The target is chloramphenicol acetyltransferase from Mucilaginibacter, a member of the enzyme family that inactivates the antibiotic chloramphenicol. The binding site spans the face of a helix, neighbouring strands and several loops.

Target sequence: MRTKIEIAGWLREDHFNLFNSFDEPYYSINVDIDVTAAYAKAKELGVTFYNYYLYSAITAINSHENFRLRAINDEVFLYDKINVTHVVLRPNGTFGFGYIPFVPTLEEFVALAKVETERILATKGLDLSIPNENIIHFSAMPSIKFTGLTHARSFGFKDSSTKLSVGKVTEVHGRKMMPLSITVHHGLIDGLHVGQFIELYQQVLNG

The starting design is a 73-residue minibinder that meets the site with its second and third helices: GVQKYIDKARDIIKDAREGKIKAIVAYRRLQDVRQEYVRDNSRDEMDKDDYEEFMDAYDEAVDAILEQFKKEQ

Backbone model:
């Protein structure tokens, strides 16, 4: 379900029109997040750390209105729910894209995630493209402690979906720290909103 | 059109509600229908209203599957 936003008279009218006029309306922020509590909580609950922080991320996304906005053909829509597309690595060294709907509980999410992973592992190749705009793109690089990154993309294609990436967990002064990259459409999301998302994500991770 | 994919999603849920298949099997089949729709309809040629209609039916199907999960417990 989505609601069209009337840009004329919208609080962000000027901001959206400015940034959406850019060929490249995107920006990225890289931070470290504290996953000490999340790591312990995932073990306690008997779920993978990956599924725990993936569900935490999509929960935080759905808790913030700006992250539910999408720009489509120079129009703005607010989605009731944002779902996740993520990267699933196969034993043969290739990957596929998994799609998981946002659901009310971690337990339900993990059950659906397991089914989707099994489907991808039983197939070869890639599913083409993002079929709709009500998703985020999530990838994990658990062997890389990145300090910055960029995404491959088609120049001139304006994709307003948020891209989240995480990297190698390391210990810093007794805390487990994980790099997070957040890439967003500036017409829809300002630095204030990214800061609010990071705070929400940290809160959800902590349980 | 889009109606054949919507009908497939609805038939899957009907089978789950009638007890012909378990909720987790219904979800697996629903994911196959979504992937078939995406594969058959490239992003560049996909009618956005049709896709939103399919995804509304898909979301309703997921909710029904979650209800069936609870009943099977």
């Amino acid at each position: 379900m989505r609601t069209k936003i009337e840009i004329a008279g919208w609080l962000r009218e000027d901001h959206f029109n400015l940034f959406n006029s850019f060929d490249e309306p995107y920006y990225s922020i890289n931070v470290d997040i504290d996953v000490t509590a999340a790591y312990a909580k995932a073990k306690e609950l008997g779920v993978t750390f990956y599924n725990y922080y993936l569900y935490s991320a999509i929960t935080a996304i759905n808790s913030h209105e700006n992250f539910r906005l999408r720009a489509i053909n120079d129009e703005v829509f607010l989605y009731d729910k944002i779902n996740v597309t993520h990267v699933v690595l196969r034993p043969n060294g290739t990957f596929g894209f998994g799609y998981i709907p946002f659901v009310p509980t971690l337990e339900e999410f993990v059950a659906l995630a397991k089914v989707e992973t099994e489907r991808i592992l039983a197939t070869k190749g890639l599913d083409l493209s993002i079929p709709n705009e009500n998703i985020i793109h999530f990838s994990a690089m658990p062997s890389i402690k990145f300090t910055g990154l960029t995404h491959a993309r088609s120049f001139g294609f304006k994709d307003s979906s948020t891209k989240l990436s995480v990297g190698k967990v390391t210990e810093v002064h007794g805390r487990k720290m994980m790099p997070l990259s957040i890439t967003v459409h500036h017409g829809l999301i300002d630095g204030l909103h990214v800061g609010q998302f990071i705070e929400l994500y940290q809160q959800v991770l902590n349980g | 059109g889009v109606q054949k994919y919507i009908d497939k999603a609805r038939d899957i849920i009907k089978d789950a509600r009638e007890g012909k298949i378990k909720a987790i099997v219904a979800y697996r089949r629903l994911q196959d229908v979504r992937q078939e729709y995406v594969r058959d309809n490239s992003r560049d040629e996909m009618d956005k209203d049709d896709y939103e209609e399919f995804m509304d039916a898909y979301d309703e199907a997921v909710d029904a599957i979650l209800e069936q999960f609870k009943k099977e417990q």

All structures here are computed, and every verdict on binding is a prediction drawn from a modelled interface, not a measurement. Each mutant is compared with the baseline, the best design up to that point.

## Mutant 1: p.Leu66Asn

Binder Leu66, in helix 3, rests against target Val103 and Glu108. The prediction for p.Leu66Asn: a far worse binder. The mutant cannot be placed reliably on the target, so its contacts are unknown. A polar amide is probably a poor substitute for leucine beside a valine.

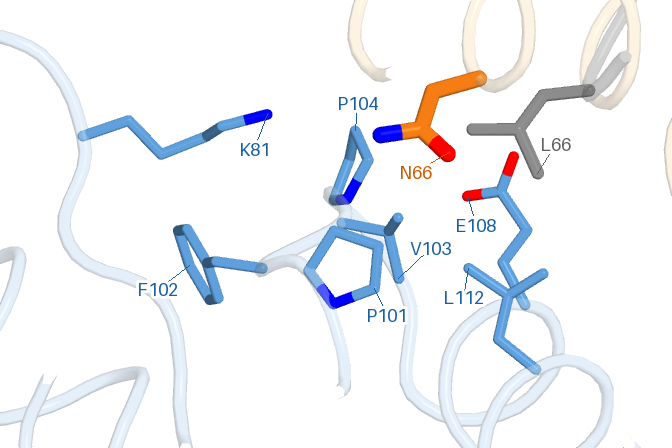
p.Leu66Asn, with the old side chain in gray, the new one in orange and target residues, including Val103, Glu108 and Leu112, in blue. Each close-up shows one of several predicted models, with close polar atoms joined by dashes; the text counts only contacts that most of the models share.

## Mutant 2: p.Leu66Val

The same leucine, touching target Val103 and Glu108, becomes a smaller hydrophobic residue. Once p.Leu66Val is in the sequence, affinity is predicted to be lower. Val66 keeps target Val103 but loses Glu108, which binder Phe69 now touches. Valine may simply be too short to span the patch.

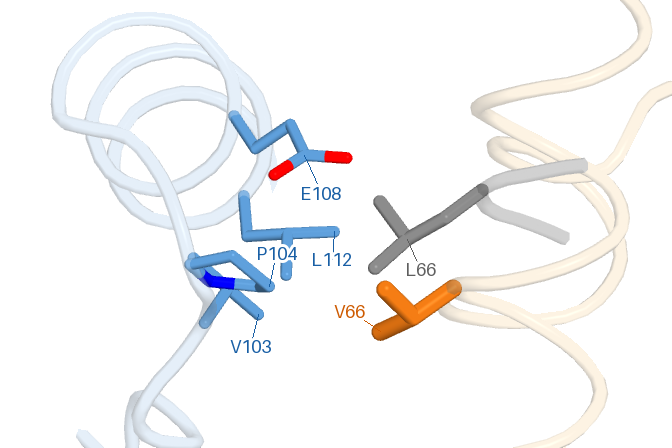
p.Leu66Val beside target Val103, Pro104, Glu108 and Leu112.

## Mutant 3: p.Tyr27Met

Binder Tyr27, in helix 2, lies on target Leu112 and Val115. Bottom line on p.Tyr27Met: poorer predicted binding. Methionine reaches both residues, but binder Arg28 leaves target Val115, and binder Gln31 and Arg34 lose their contacts with target Tyr99. A rigid ring may seat the helix better than a flexible chain does.

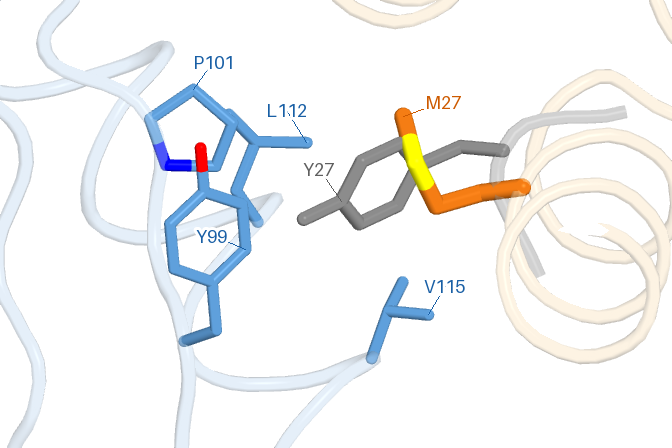
p.Tyr27Met with target Tyr99, Pro101, Leu112 and Val115.

## Mutant 4: p.Ile24Leu

Binder Ile24, in helix 2, contacts target Val115. The prediction for p.Ile24Leu: a far better binder, which becomes the baseline. Leu24 covers target Ala111 as well as Val115, and moving the branch one carbon outward probably improves the fit to this nonpolar helix face. Elsewhere, binder Leu66 reaches target Leu112, binder Met46 meets target Pro131, and binder Lys48 forms a salt bridge with target Glu133.

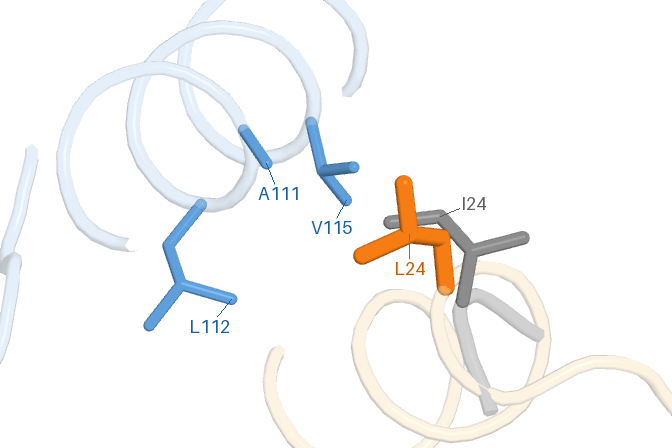
p.Ile24Leu with target Ala111, Leu112 and Val115.

## Mutant 5: p.Met46Phe

Met46 sits in a binder loop, against target Pro131. With p.Met46Phe in the sequence, affinity is expected to be about the same, and the baseline stays. Phenylalanine touches the same proline, suggesting that either nonpolar side chain serves. Binder Val38 loses that proline and binder Gln35 loses a hydrogen bond to target Arg119, at no evident net cost.

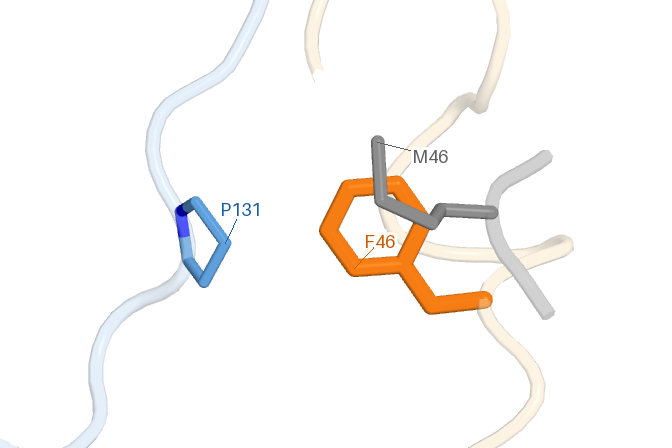
p.Met46Phe next to target Pro131.

## Mutant 6: p.Arg34Glu

Binder Arg34, in helix 2, leans on target Tyr99. Bottom line on p.Arg34Glu: much poorer predicted binding. No dependable bound arrangement emerges, so the cause is uncertain. The shorter glutamate may give up the tyrosine contact, and its negative charge may be repelled by target Asp127.

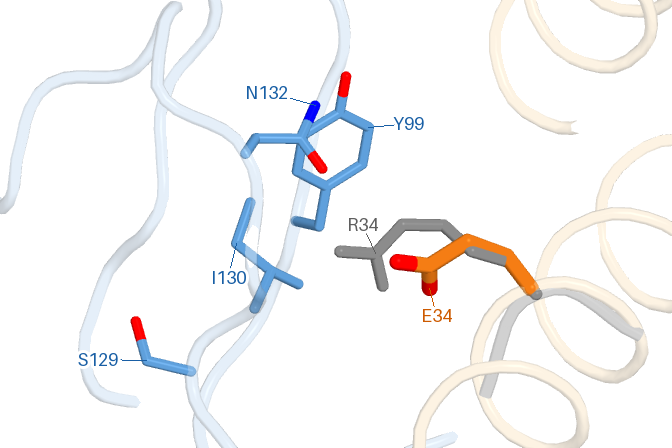
p.Arg34Glu laid onto the earlier design's pose, with target Tyr99, Ser129, Ile130 and Asn132.

## Mutant 7: p.Val38Asn

Binder Val38, further along helix 2, touches target Pro131. The prediction for p.Val38Asn: essentially no change in binding, so the substitution is not kept. Asparagine only grazes the target loop from Asp127 to Ile130, while binder Met46 moves from target Pro131 to Ile130. The valine's contact appears to contribute little.

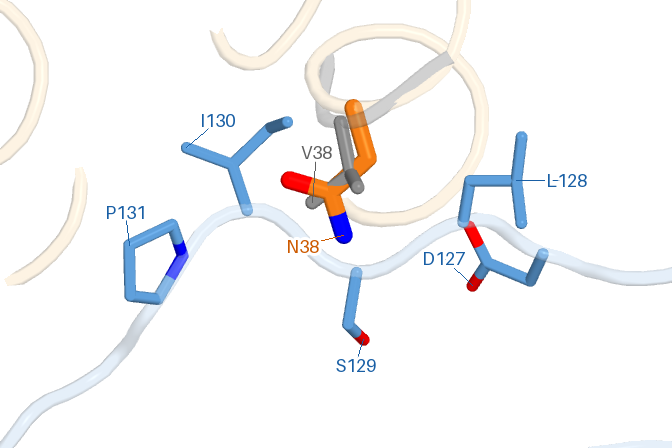
p.Val38Asn alongside target residues Asp127 through Pro131.

## Mutant 8: p.Tyr27Met

Methionine again replaces binder Tyr27, which touches target Leu112 and Val115, this time with binder Leu24 present. Once p.Tyr27Met is in this sequence, affinity is predicted to be far lower. Both local contacts survive, but hydrogen bonds from binder Gln35 to target Arg119 and from binder Tyr51 to target Asn132 disappear. The distant losses differ between the two backgrounds, which points to the missing ring as the likely common cause.

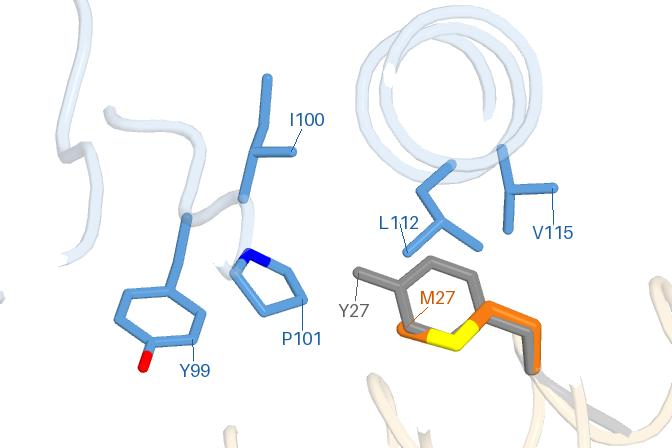
p.Tyr27Met among target Tyr99, Ile100, Pro101, Leu112 and Val115.

## Mutant 9: p.Arg28Phe

Binder Arg28, in helix 2, lies along target Val115 and Arg119. Bottom line on p.Arg28Phe: poorer computed binding. The ring keeps both partners, but binder Gln31 loses its hydrogen bonds to target Glu116 and the backbone of target Tyr99. Binder Arg34 also trades that tyrosine for target Asp127 and Ser129. The bulky ring may nudge the helix into a less favorable position.

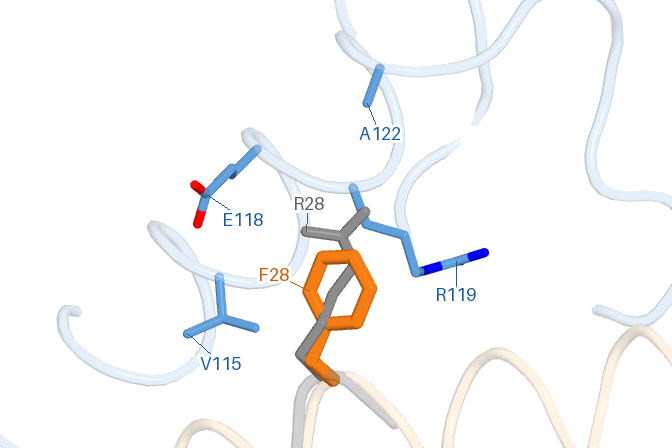
p.Arg28Phe with target Val115, Glu118, Arg119 and Ala122.

## Mutant 10: p.Asp32Pro

Binder Asp32, within helix 2, only brushes target Arg119. The prediction for p.Asp32Pro: a worse binder. Proline makes no lasting contact with the target, binder Gln31 again loses its hydrogen bonds to target Tyr99 and Glu116, and binder Arg28 parts from target Arg119. Proline lacks the backbone amide hydrogen that a helix relies on, so it probably distorts the segment carrying these residues.

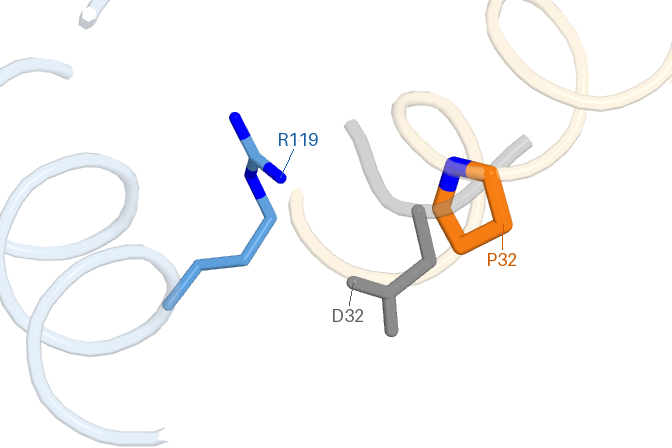
p.Asp32Pro near target Arg119.

## Mutant 11: p.Tyr51Gln

Binder Tyr51, in helix 3, touches target Pro131 and Asn132 and hydrogen-bonds to the latter. With p.Tyr51Gln in place, modelled affinity is about unchanged, and the baseline holds. Glutamine contacts the same residues and hydrogen-bonds to the backbone of target Pro131, apparently an even exchange.

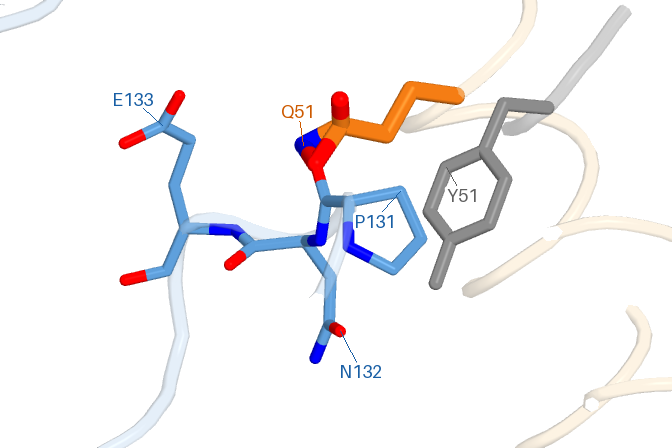
p.Tyr51Gln with target Pro131, Asn132 and Glu133.

## Mutant 12: p.Leu66Asn

In the current baseline, binder Leu66 touches target Val103, Glu108 and Leu112. Bottom line on p.Leu66Asn here: poorer predicted binding. Asparagine retains only target Glu108, and losing the hydrophobic partners is the likely cost. The penalty is smaller than in the starting design, perhaps because binder Leu24 helps hold the complex together.

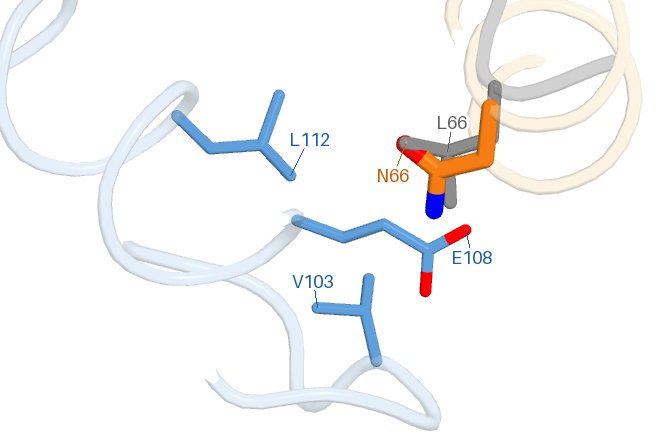
p.Leu66Asn facing target Val103, Glu108 and Leu112.

## Mutant 13: p.Glu52Asp

Binder Glu52, in helix 3, forms a salt bridge with target Arg2. The prediction for p.Glu52Asp: no real change in binding, so glutamate stays. The shorter aspartate has no consistent partner on the target. The bridge seems dispensable, as is common when water competes for charged groups.

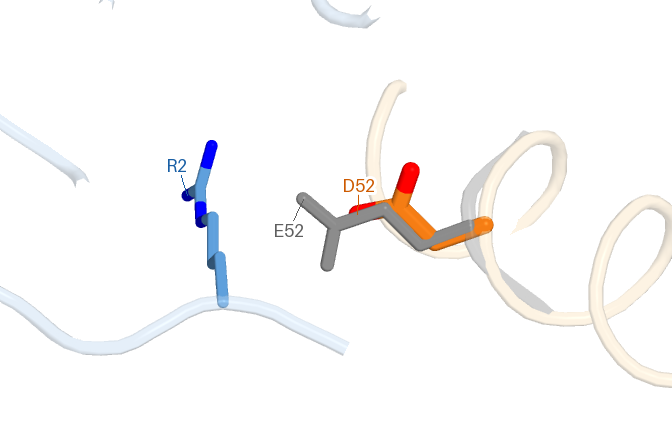
p.Glu52Asp and target Arg2.

## Mutant 14: p.Tyr27Phe

This substitution removes the hydroxyl from binder Tyr27, which sits against target Leu112 and Val115. Once p.Tyr27Phe is in the sequence, affinity is predicted to be higher, and this mutant becomes the baseline. Phe27 keeps those contacts and adds target Pro101, suggesting that a wholly nonpolar ring suits this hydrophobic patch. Binder Met46 and Tyr51 also shift from target Pro131 to Ile130.

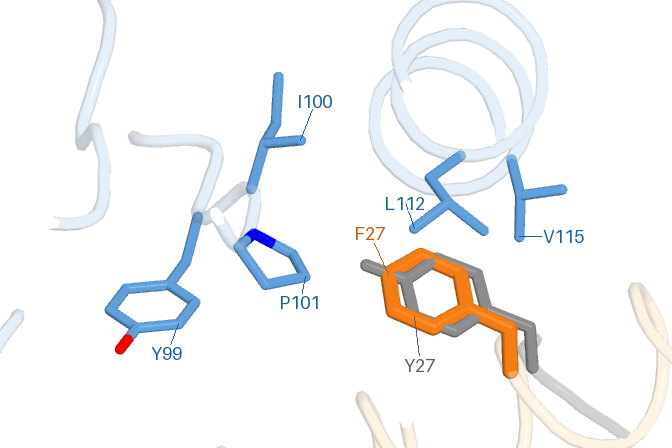
p.Tyr27Phe with target Tyr99, Ile100, Pro101, Leu112 and Val115.

## Mutant 15: p.Tyr51Val

Binder Tyr51 now rests on target Ile130. Bottom line on p.Tyr51Val: predicted binding essentially unaffected, and the substitution is not carried forward. Valine touches target Ile130, Pro131 and Asn132, while binder Arg34 and Tyr37 take over from Met46 at that isoleucine. As with glutamine, the target loop seems able to accommodate a quite different side chain.

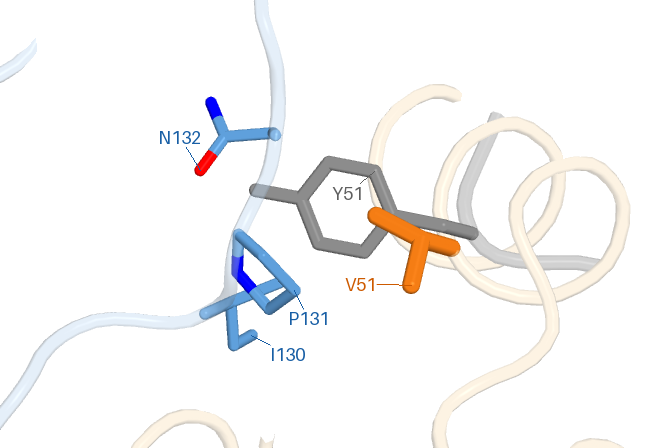
p.Tyr51Val beside target Ile130, Pro131 and Asn132.

## The resulting design

The best design is mutant 14, which carries p.Ile24Leu and p.Tyr27Phe and is predicted to bind far better than the start.

Final sequence: GVQKYIDKARDIIKDAREGKIKALVAFRRLQDVRQEYVRDNSRDEMDKDDYEEFMDAYDEAVDAILEQFKKEQ

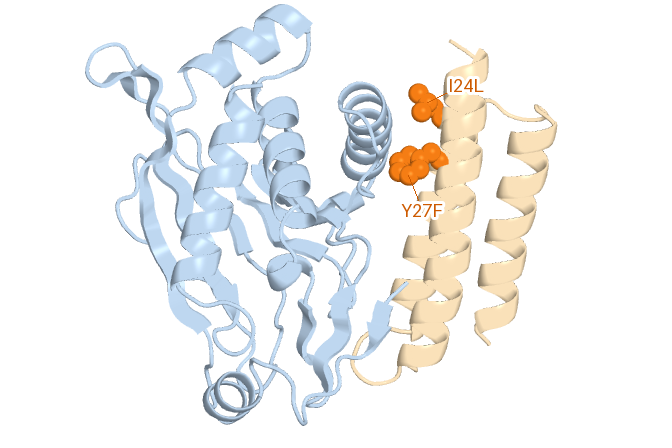
The whole final complex, with the target in pale blue, the binder in pale orange and the p.Ile24Leu and p.Tyr27Phe side chains as orange spheres.

## What this target wants

The predictions favor well-fitted nonpolar side chains over the surface formed by target Pro101, Val103, Ala111, Leu112 and Val115. On the binder, that means leucine over isoleucine at 24, an aromatic ring at 27 with phenylalanine ahead of tyrosine, and leucine at 66. They also favor keeping binder Arg28 and Arg34. Binder Gln31 is never varied, but its hydrogen bonds to target Tyr99 and Glu116 look worth preserving, since several poorer mutants disrupt them.

Binder positions 38, 46, 51 and 52 tolerate the substitutions tried without gaining from them. The changes to avoid in the binder, by these predictions, are methionine at 27, a shorter or polar residue at 66, phenylalanine at 28, glutamate at 34 and proline within helix 2.